# Side-chain swaps in a minibinder against ParE

The target was the plasmid stabilization protein ParE from Pseudomonadaceae, a member of a family of bacterial toxin–antitoxin proteins. The site comprised a strand near its N-terminus, part of a second strand and the adjoining helical surface. The starting binder, 86 residues long, met it with one strand and three helices.

Target sequence: MLTIALTDKAQSDLEGIHEYYATICGSVVANRIVIDVLGELESLRTFSGLGRRSEFPGVRELVLGRYPYAAPYRVKGDQVQVLRVLHHSMDR

Starting binder: DNFFEFEPDVDPNSDTVKVKINGKEYEVPKKKAKEYFKAQDEAEKNPSPESKRKFKKAAKKIKIKNPIIFYIILAVFGVILKALLQ

Predicted starting complex, target first:
Amino acid sequence: MLTIALTDKAQSDLEGIHEYYATICGSVVANRIVIDVLGELESLRTFSGLGRRSEFPGVRELVLGRYPYAAPYRVKGDQVQVLRVLHHSMDR
Amino acid sequence: DNFFEFEPDVDPNSDTVKVKINGKEYEVPKKKAKEYFKAQDEAEKNPSPESKRKFKKAAKKIKIKNPIIFYIILAVFGVILKALLQ
């Protein structure tokens, strides 16, 4: 069974997302967004092929359905390694 | 690179949500997770000092200090609920 692994950078990305929305919309909304993002990432444990191929070999990218974020990830051994959680404008 | 690993241990008949995170097992009653989402939904739909206070109280009852661990456990519960409704 696959496990989800968040890099330090992915963890920092999630903390930054929370801080941003907590500042502009309050903690209720910020919590909702981060929880929803993590829920979409958890689905990769079952459906690791959901993301599209990226320009980097071996790296796929999950485009989140409800929020303007994408998560580059790779499958290595029994892990789905989530590398980042990036806003679409940062992905450019 | 260091990784923050998590693996849900989902039993639809259990009263708790279990998640193993970096080798340590966390366990939260499903009732408390349901109360959290109910309070969160109310605070989103009808924002007020009262609904925000109830939201904060529901969050504190889960007793997870690390915010990433807290969000992971609730995300796992949200996935479980979605799967049960299908």

All structures and binding outcomes described here were computed, not measured. Each trial was compared with its parent, the best design up to that point. Swaps always refer to binder residues.

## Trial 1: Phe4→Ile and Gln40→Met

Computed binding went up with Phe4→Ile and Gln40→Met, and this design became the parent. In the binder's strand, Ile4 preserved the backbone hydrogen bond to target Leu6 and the packing on target Gln11. In the first helix, Met40 exchanged glutamine's hydrogen bonds to target Val28 and Arg32 for packing on Asn31 and Arg32. Isoleucine's preference for strands or methionine's flexible nonpolar chain may have helped, but neither swap was tested alone.

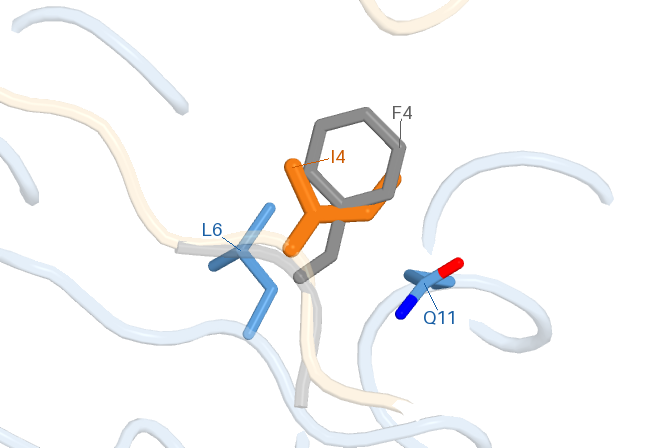
Phe4→Ile beside target Leu6 and Gln11, with the old side chain gray, the new one orange and target residues blue. In every panel, a dashed line is a polar contact in that particular model; a bond that most other predictions lack is treated as absent in the text.

## Trial 2: Glu7→Ser and Ile68→Met

The predicted effect of Glu7→Ser with Ile68→Met was positive, and both were carried forward. The shorter Ser7 gave up most of the strand's contact with target Thr3. In the third helix, Ile68 had only grazed target Gln11, Leu14 and Glu15, whereas Met68 rested against the first two. Methionine's longer reach was a plausible cause, although the serine's share remained unknown.

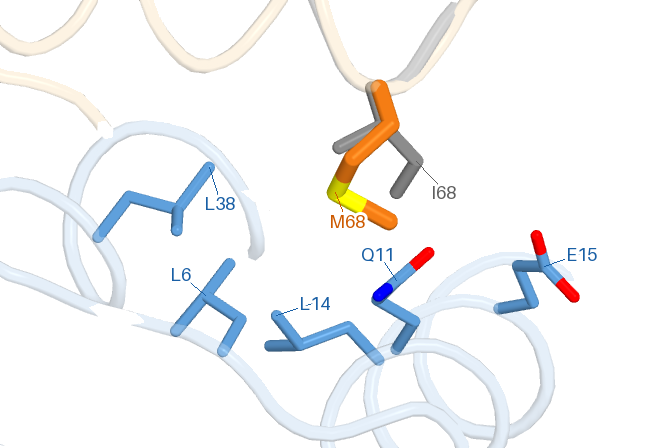
Ile68→Met near target Gln11, Leu14 and Glu15.

## Trial 3: Phe3→His

Phe3→His sent computed binding sharply down and was discarded. This strand phenylalanine had lain across target Ala5, Thr7 and Gln81, but the variant could not be placed reliably. The smaller, more polar ring probably made a poor cover for that patch.

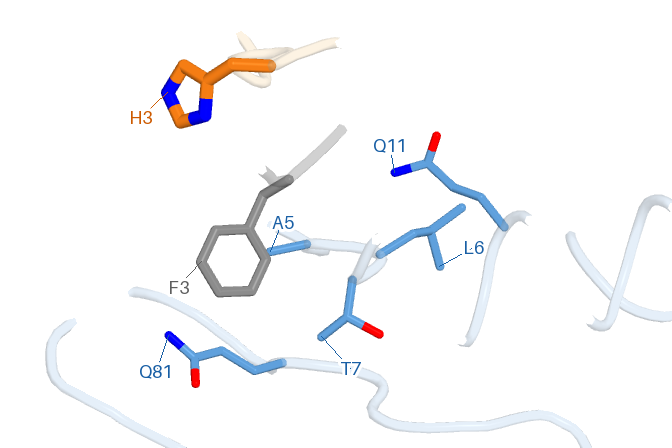
Phe3→His laid onto the parent's pose, near target Ala5, Thr7 and Gln81.

## Trial 4: Asn2→Lys

Asn2→Lys left computed binding about level, so the parent stayed. This loop residue lost its backbone hydrogen bond to target Asp8 and merely brushed Leu6, Thr7 and Asp8. Despite the opposite charges, no salt bridge formed.

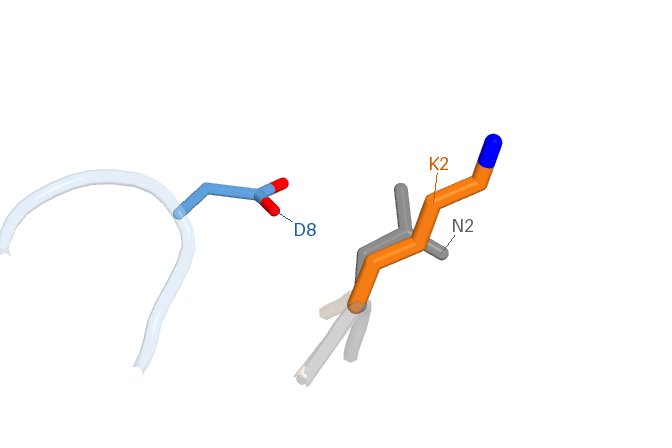
Asn2→Lys beside target Asp8.

## Trial 5: Val76→Ile

The predicted effect of Val76→Ile was neutral, and it was not kept. Valine had made no consistent contact from the third helix, while the larger isoleucine reached target Glu42. Binder Tyr71 meanwhile lost its hold on target Asn31, possibly offsetting any gain.

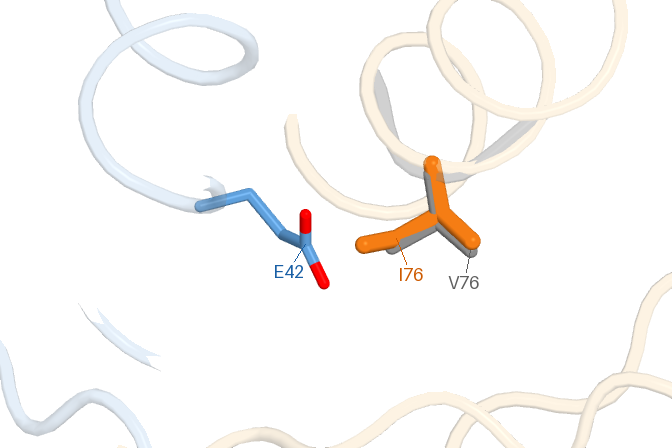
Val76→Ile beside target Glu42.

## Trial 6: Pro8→Ala and Phe55→Tyr

With Pro8→Ala and Phe55→Tyr, computed binding hardly moved, and neither was retained. At the strand's end, alanine gave up most of proline's contact with target Arg45. In the second helix, Tyr55 stayed against target Val28 and hydrogen-bonded to Asn31, where phenylalanine had only packed. Binder Tyr36, however, lost its own bond to that asparagine.

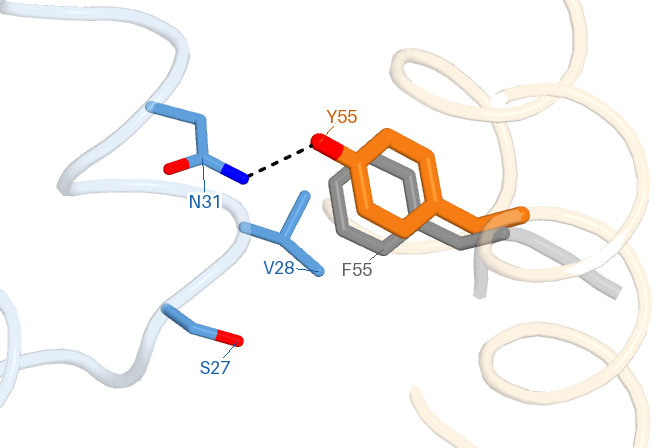
Phe55→Tyr near target Ser27, Val28 and Asn31.

## Trial 7: Ala75→Lys

Ala75→Lys had a strongly negative predicted effect and was dropped. Alanine had nestled against target Ile35 and Leu38 from the third helix. Lysine added contact with target Gly39 and a salt bridge to Glu42, but binder Tyr71 lost its bond to target Asn31, and binder Ile72 and Val79 came off target Leu38 and Gly39. The long, charged chain probably wedged the helices apart.

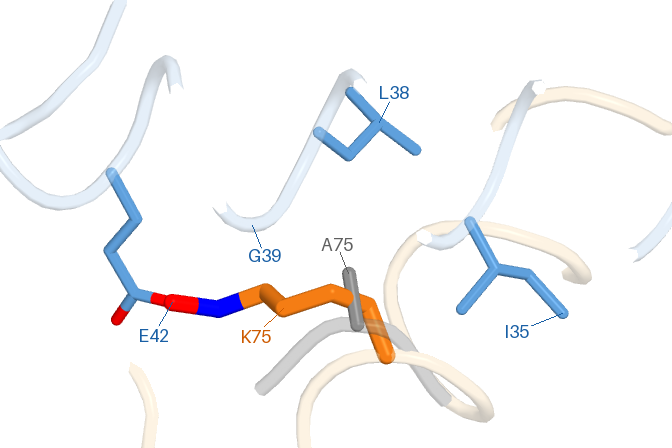
Ala75→Lys among target Ile35, Leu38, Gly39 and Glu42.

## Trial 8: Asn2→Glu

Computed binding held steady after Asn2→Glu, and the parent was unchanged. Glutamate kept the backbone bond to target Asp8 while bringing a like charge near it, and binder Phe3 gained contact with target Leu6. With lysine also neutral, charge at this loop position appeared unimportant.

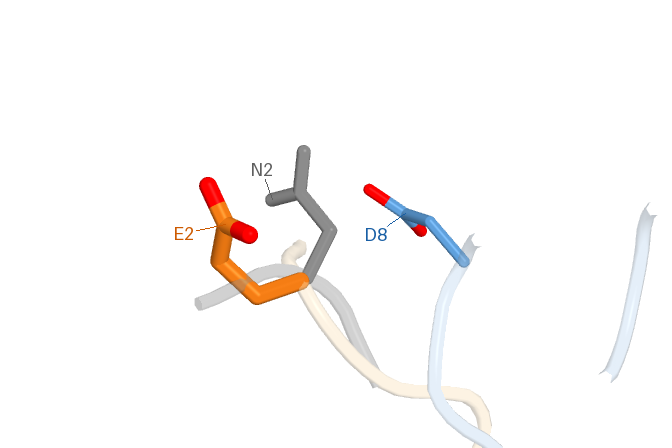
Asn2→Glu beside target Asp8.

## Trial 9: Phe55→Tyr

On its own, Phe55→Tyr had no appreciable predicted effect and was not adopted. The ring again lay on target Val28, and Tyr55 gained a hydrogen bond to target Asn31 as binder Tyr36 lost one. The new bond seemed simply to replace the old.

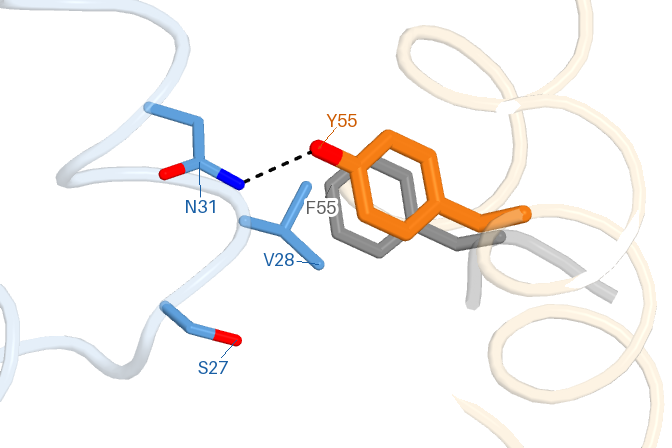
Phe55→Tyr alongside target Ser27, Val28 and Asn31.

## Trial 10: Leu74→Met

Leu74→Met made little difference to computed binding and was set aside. Both side chains met target Ile35 from the third helix, as expected for nonpolar residues of similar size.

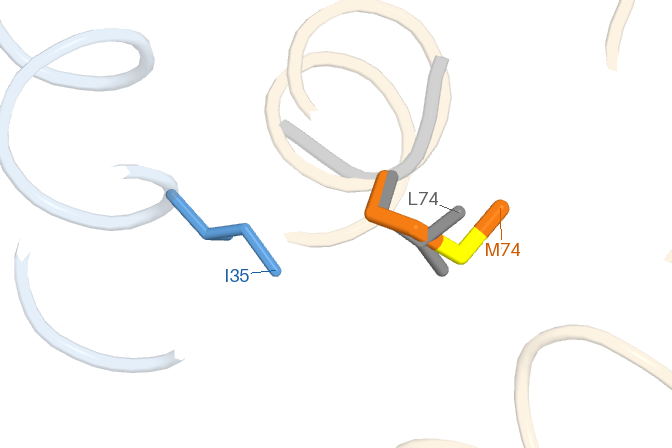
Leu74→Met beside target Ile35.

## Trial 11: Leu74→Thr

For Leu74→Thr, the predicted effect was negligible, and leucine stayed. The smaller, more polar threonine still reached target Ile35. Binder Tyr71 lost contact with target Asn31 and Ile35, while binder Met68 gained target Glu15. Position 74 evidently tolerated some variation in size and polarity.

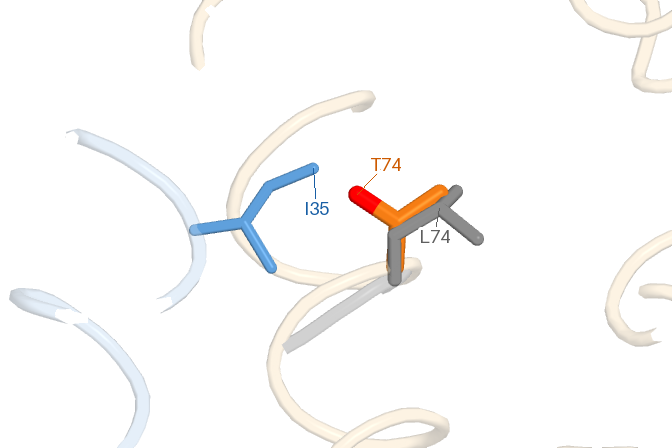
Leu74→Thr beside target Ile35.

## Trial 12: Phe6→Trp

Phe6→Trp kept computed binding near the parent's and was not carried forward. Like phenylalanine, this strand residue paired its backbone with target Ile4 and packed on target Ile4 and Leu6. It added a hydrogen bond to target Glu42, and binder Ile4, Glu5 and Val79 gained packing. These additions did not explain the flat result.

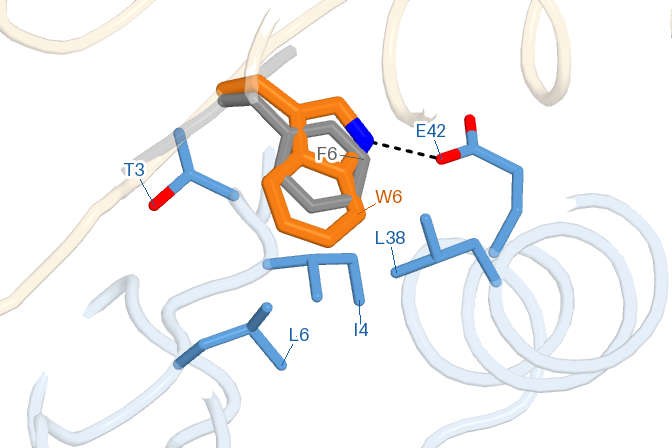
Phe6→Trp near target Ile4, Leu6, Leu38 and Glu42.

## Trial 13: Phe6→Asp

Computed binding went down steeply with Phe6→Asp, which was discarded. No dependable binding arrangement emerged. Aspartate removed the ring covering target Ile4 and Leu6, and probably put a negative charge against nonpolar surface close to target Glu42.

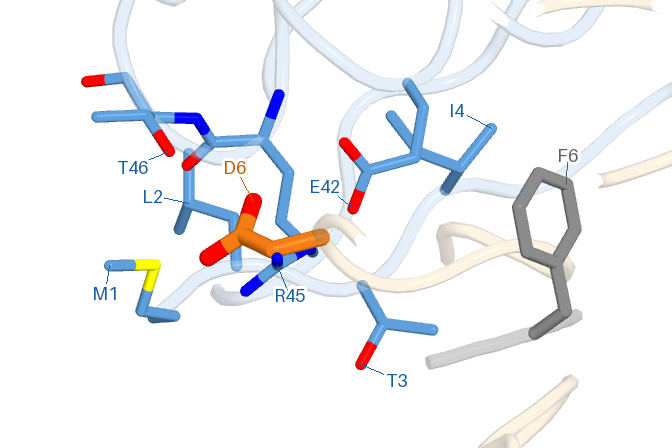
Phe6→Asp laid onto the parent's pose, near target Ile4, Glu42 and Arg45.

## Trial 14: Phe6→Tyr

Phe6→Tyr had a positive predicted effect and gave the new parent. Tyrosine preserved the strand pairing and the packing on target Ile4 and Leu6. It also leaned on target Arg45, to which its backbone hydrogen-bonded. Binder Glu5 and Val79 gained target Ala5 and Glu42, respectively, while binder Tyr71 lost target Asn31. Since tryptophan had produced those same two gains without benefit, the Arg45 contacts were the likelier explanation.

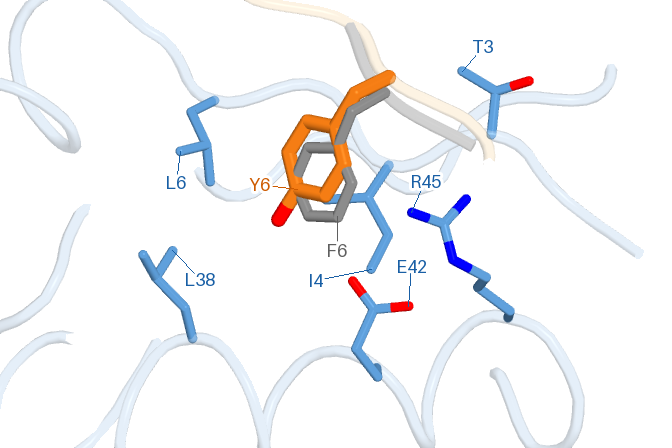
Phe6→Tyr near target Ile4, Leu6, Glu42 and Arg45.

## Trial 15: Tyr6→Arg and Phe55→Val

Together, Tyr6→Arg and Phe55→Val drove computed binding far down, and both were dropped. The variant's placement was uncertain. One swap replaced the ring on target Ile4 and Leu6 with a positive charge near Arg45, and the other shrank the side chain covering target Val28 and Asn31. Either could have been responsible.

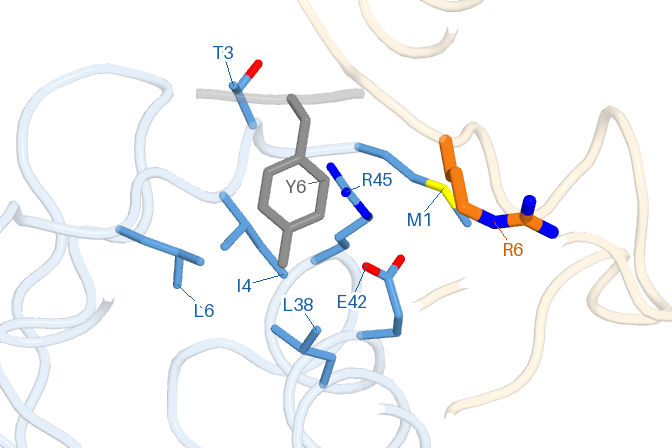
Tyr6→Arg laid onto the parent's pose, near target Ile4, Leu6 and Arg45.

## Trial 16: Phe37→Tyr and Val76→Ile

The combination of Phe37→Tyr and Val76→Ile was neutral in its predicted effect and was not kept. In the first helix, Phe37 had rested on target Ile35, whereas tyrosine only skimmed Ile35 and Arg32. Position 76 remained marginally in touch with target Glu42. Packing on target Asn31 passed from binder Met40 to Tyr71, perhaps an even exchange.

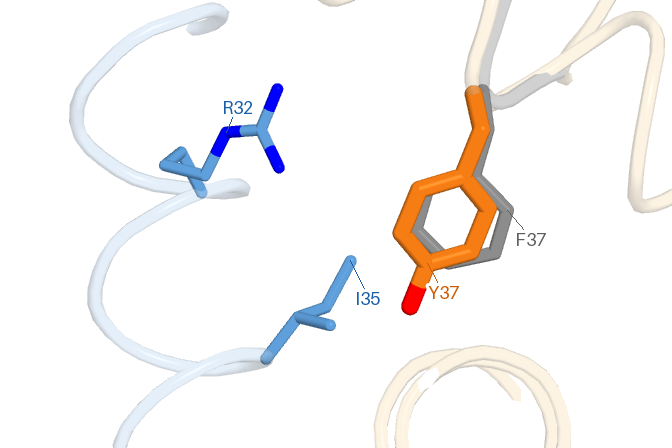
Phe37→Tyr near target Arg32 and Ile35.

## Trial 17: Ile4→Leu and Phe55→Tyr

After Ile4→Leu and Phe55→Tyr, computed binding was much the same, so the parent stood. Leucine reproduced isoleucine's backbone bond to target Leu6 and its packing on target Gln11, suggesting that either shape fitted. Tyr55 again bonded to target Asn31 as binder Tyr36 let go, and binder Tyr71 regained its bond there too.

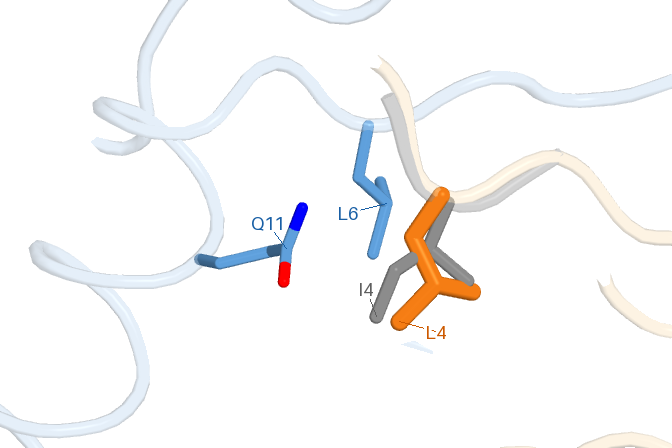
Ile4→Leu beside target Leu6 and Gln11.

## Trial 18: Ile72→Trp

The predicted effect of Ile72→Trp was strongly negative, and it was discarded. Isoleucine had met target Leu38 from the third helix, and tryptophan extended to target Ile4 and Leu6, already covered by binder Tyr6. Binder Asn2 and Tyr71 gained hydrogen bonds, but Tyr6 lost its bond to target Arg45, and binder Glu5 and Met68 lost packing. The bulky ring probably crowded an occupied space.

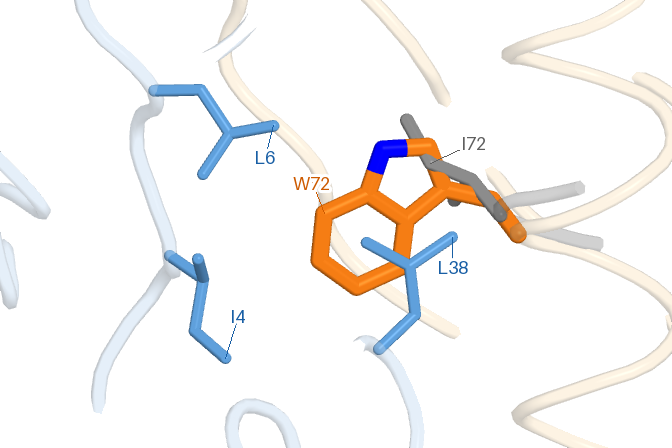
Ile72→Trp near target Ile4, Leu6 and Leu38.

## The resulting design

The best design came from trial 14 and carried Phe4→Ile, Phe6→Tyr, Glu7→Ser, Gln40→Met and Ile68→Met. Its computed binding was far above that of the start, and its interface was modelled with confidence.

Final binder: DNFIEYSPDVDPNSDTVKVKINGKEYEVPKKKAKEYFKAMDEAEKNPSPESKRKFKKAAKKIKIKNPMIFYIILAVFGVILKALLQ

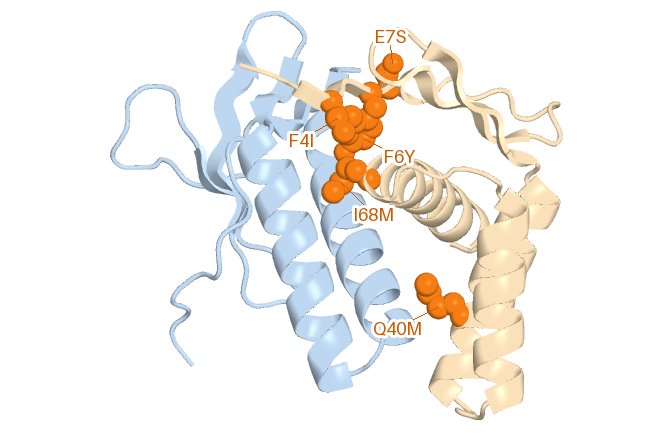
The final complex, with the target pale blue, the binder pale orange and side chains that differ from the start as orange spheres.

## What the predictions favor

The predictions favored a binder strand paired with the backbone of target Ile4 and Leu6, carrying rings at positions 3 and 6. Phenylalanine outperformed histidine at 3. At 6, tyrosine did best, phenylalanine and tryptophan were acceptable, and aspartate fared badly. Isoleucine or leucine suited position 4.

On the helical face, the favored design placed compact, nonpolar Ile72 and Ala75 against target Leu38, phenylalanine at 55 over target Val28, and Tyr71 against target His18, Val34 and Ile35. Methionines at 40 and 68 accompanied predicted gains, though only in paired swaps. Binder Asp41 and Glu44 formed salt bridges with target Arg32 but were never varied. Positions 2, 74 and 76 tolerated the alternatives tried.

The predictions argued against polar or charged replacements for the strand's rings, and against bulk at 72 or a long, charged chain at 75. An added hydrogen bond or salt bridge offered little when it displaced an existing bond or disturbed neighboring packing.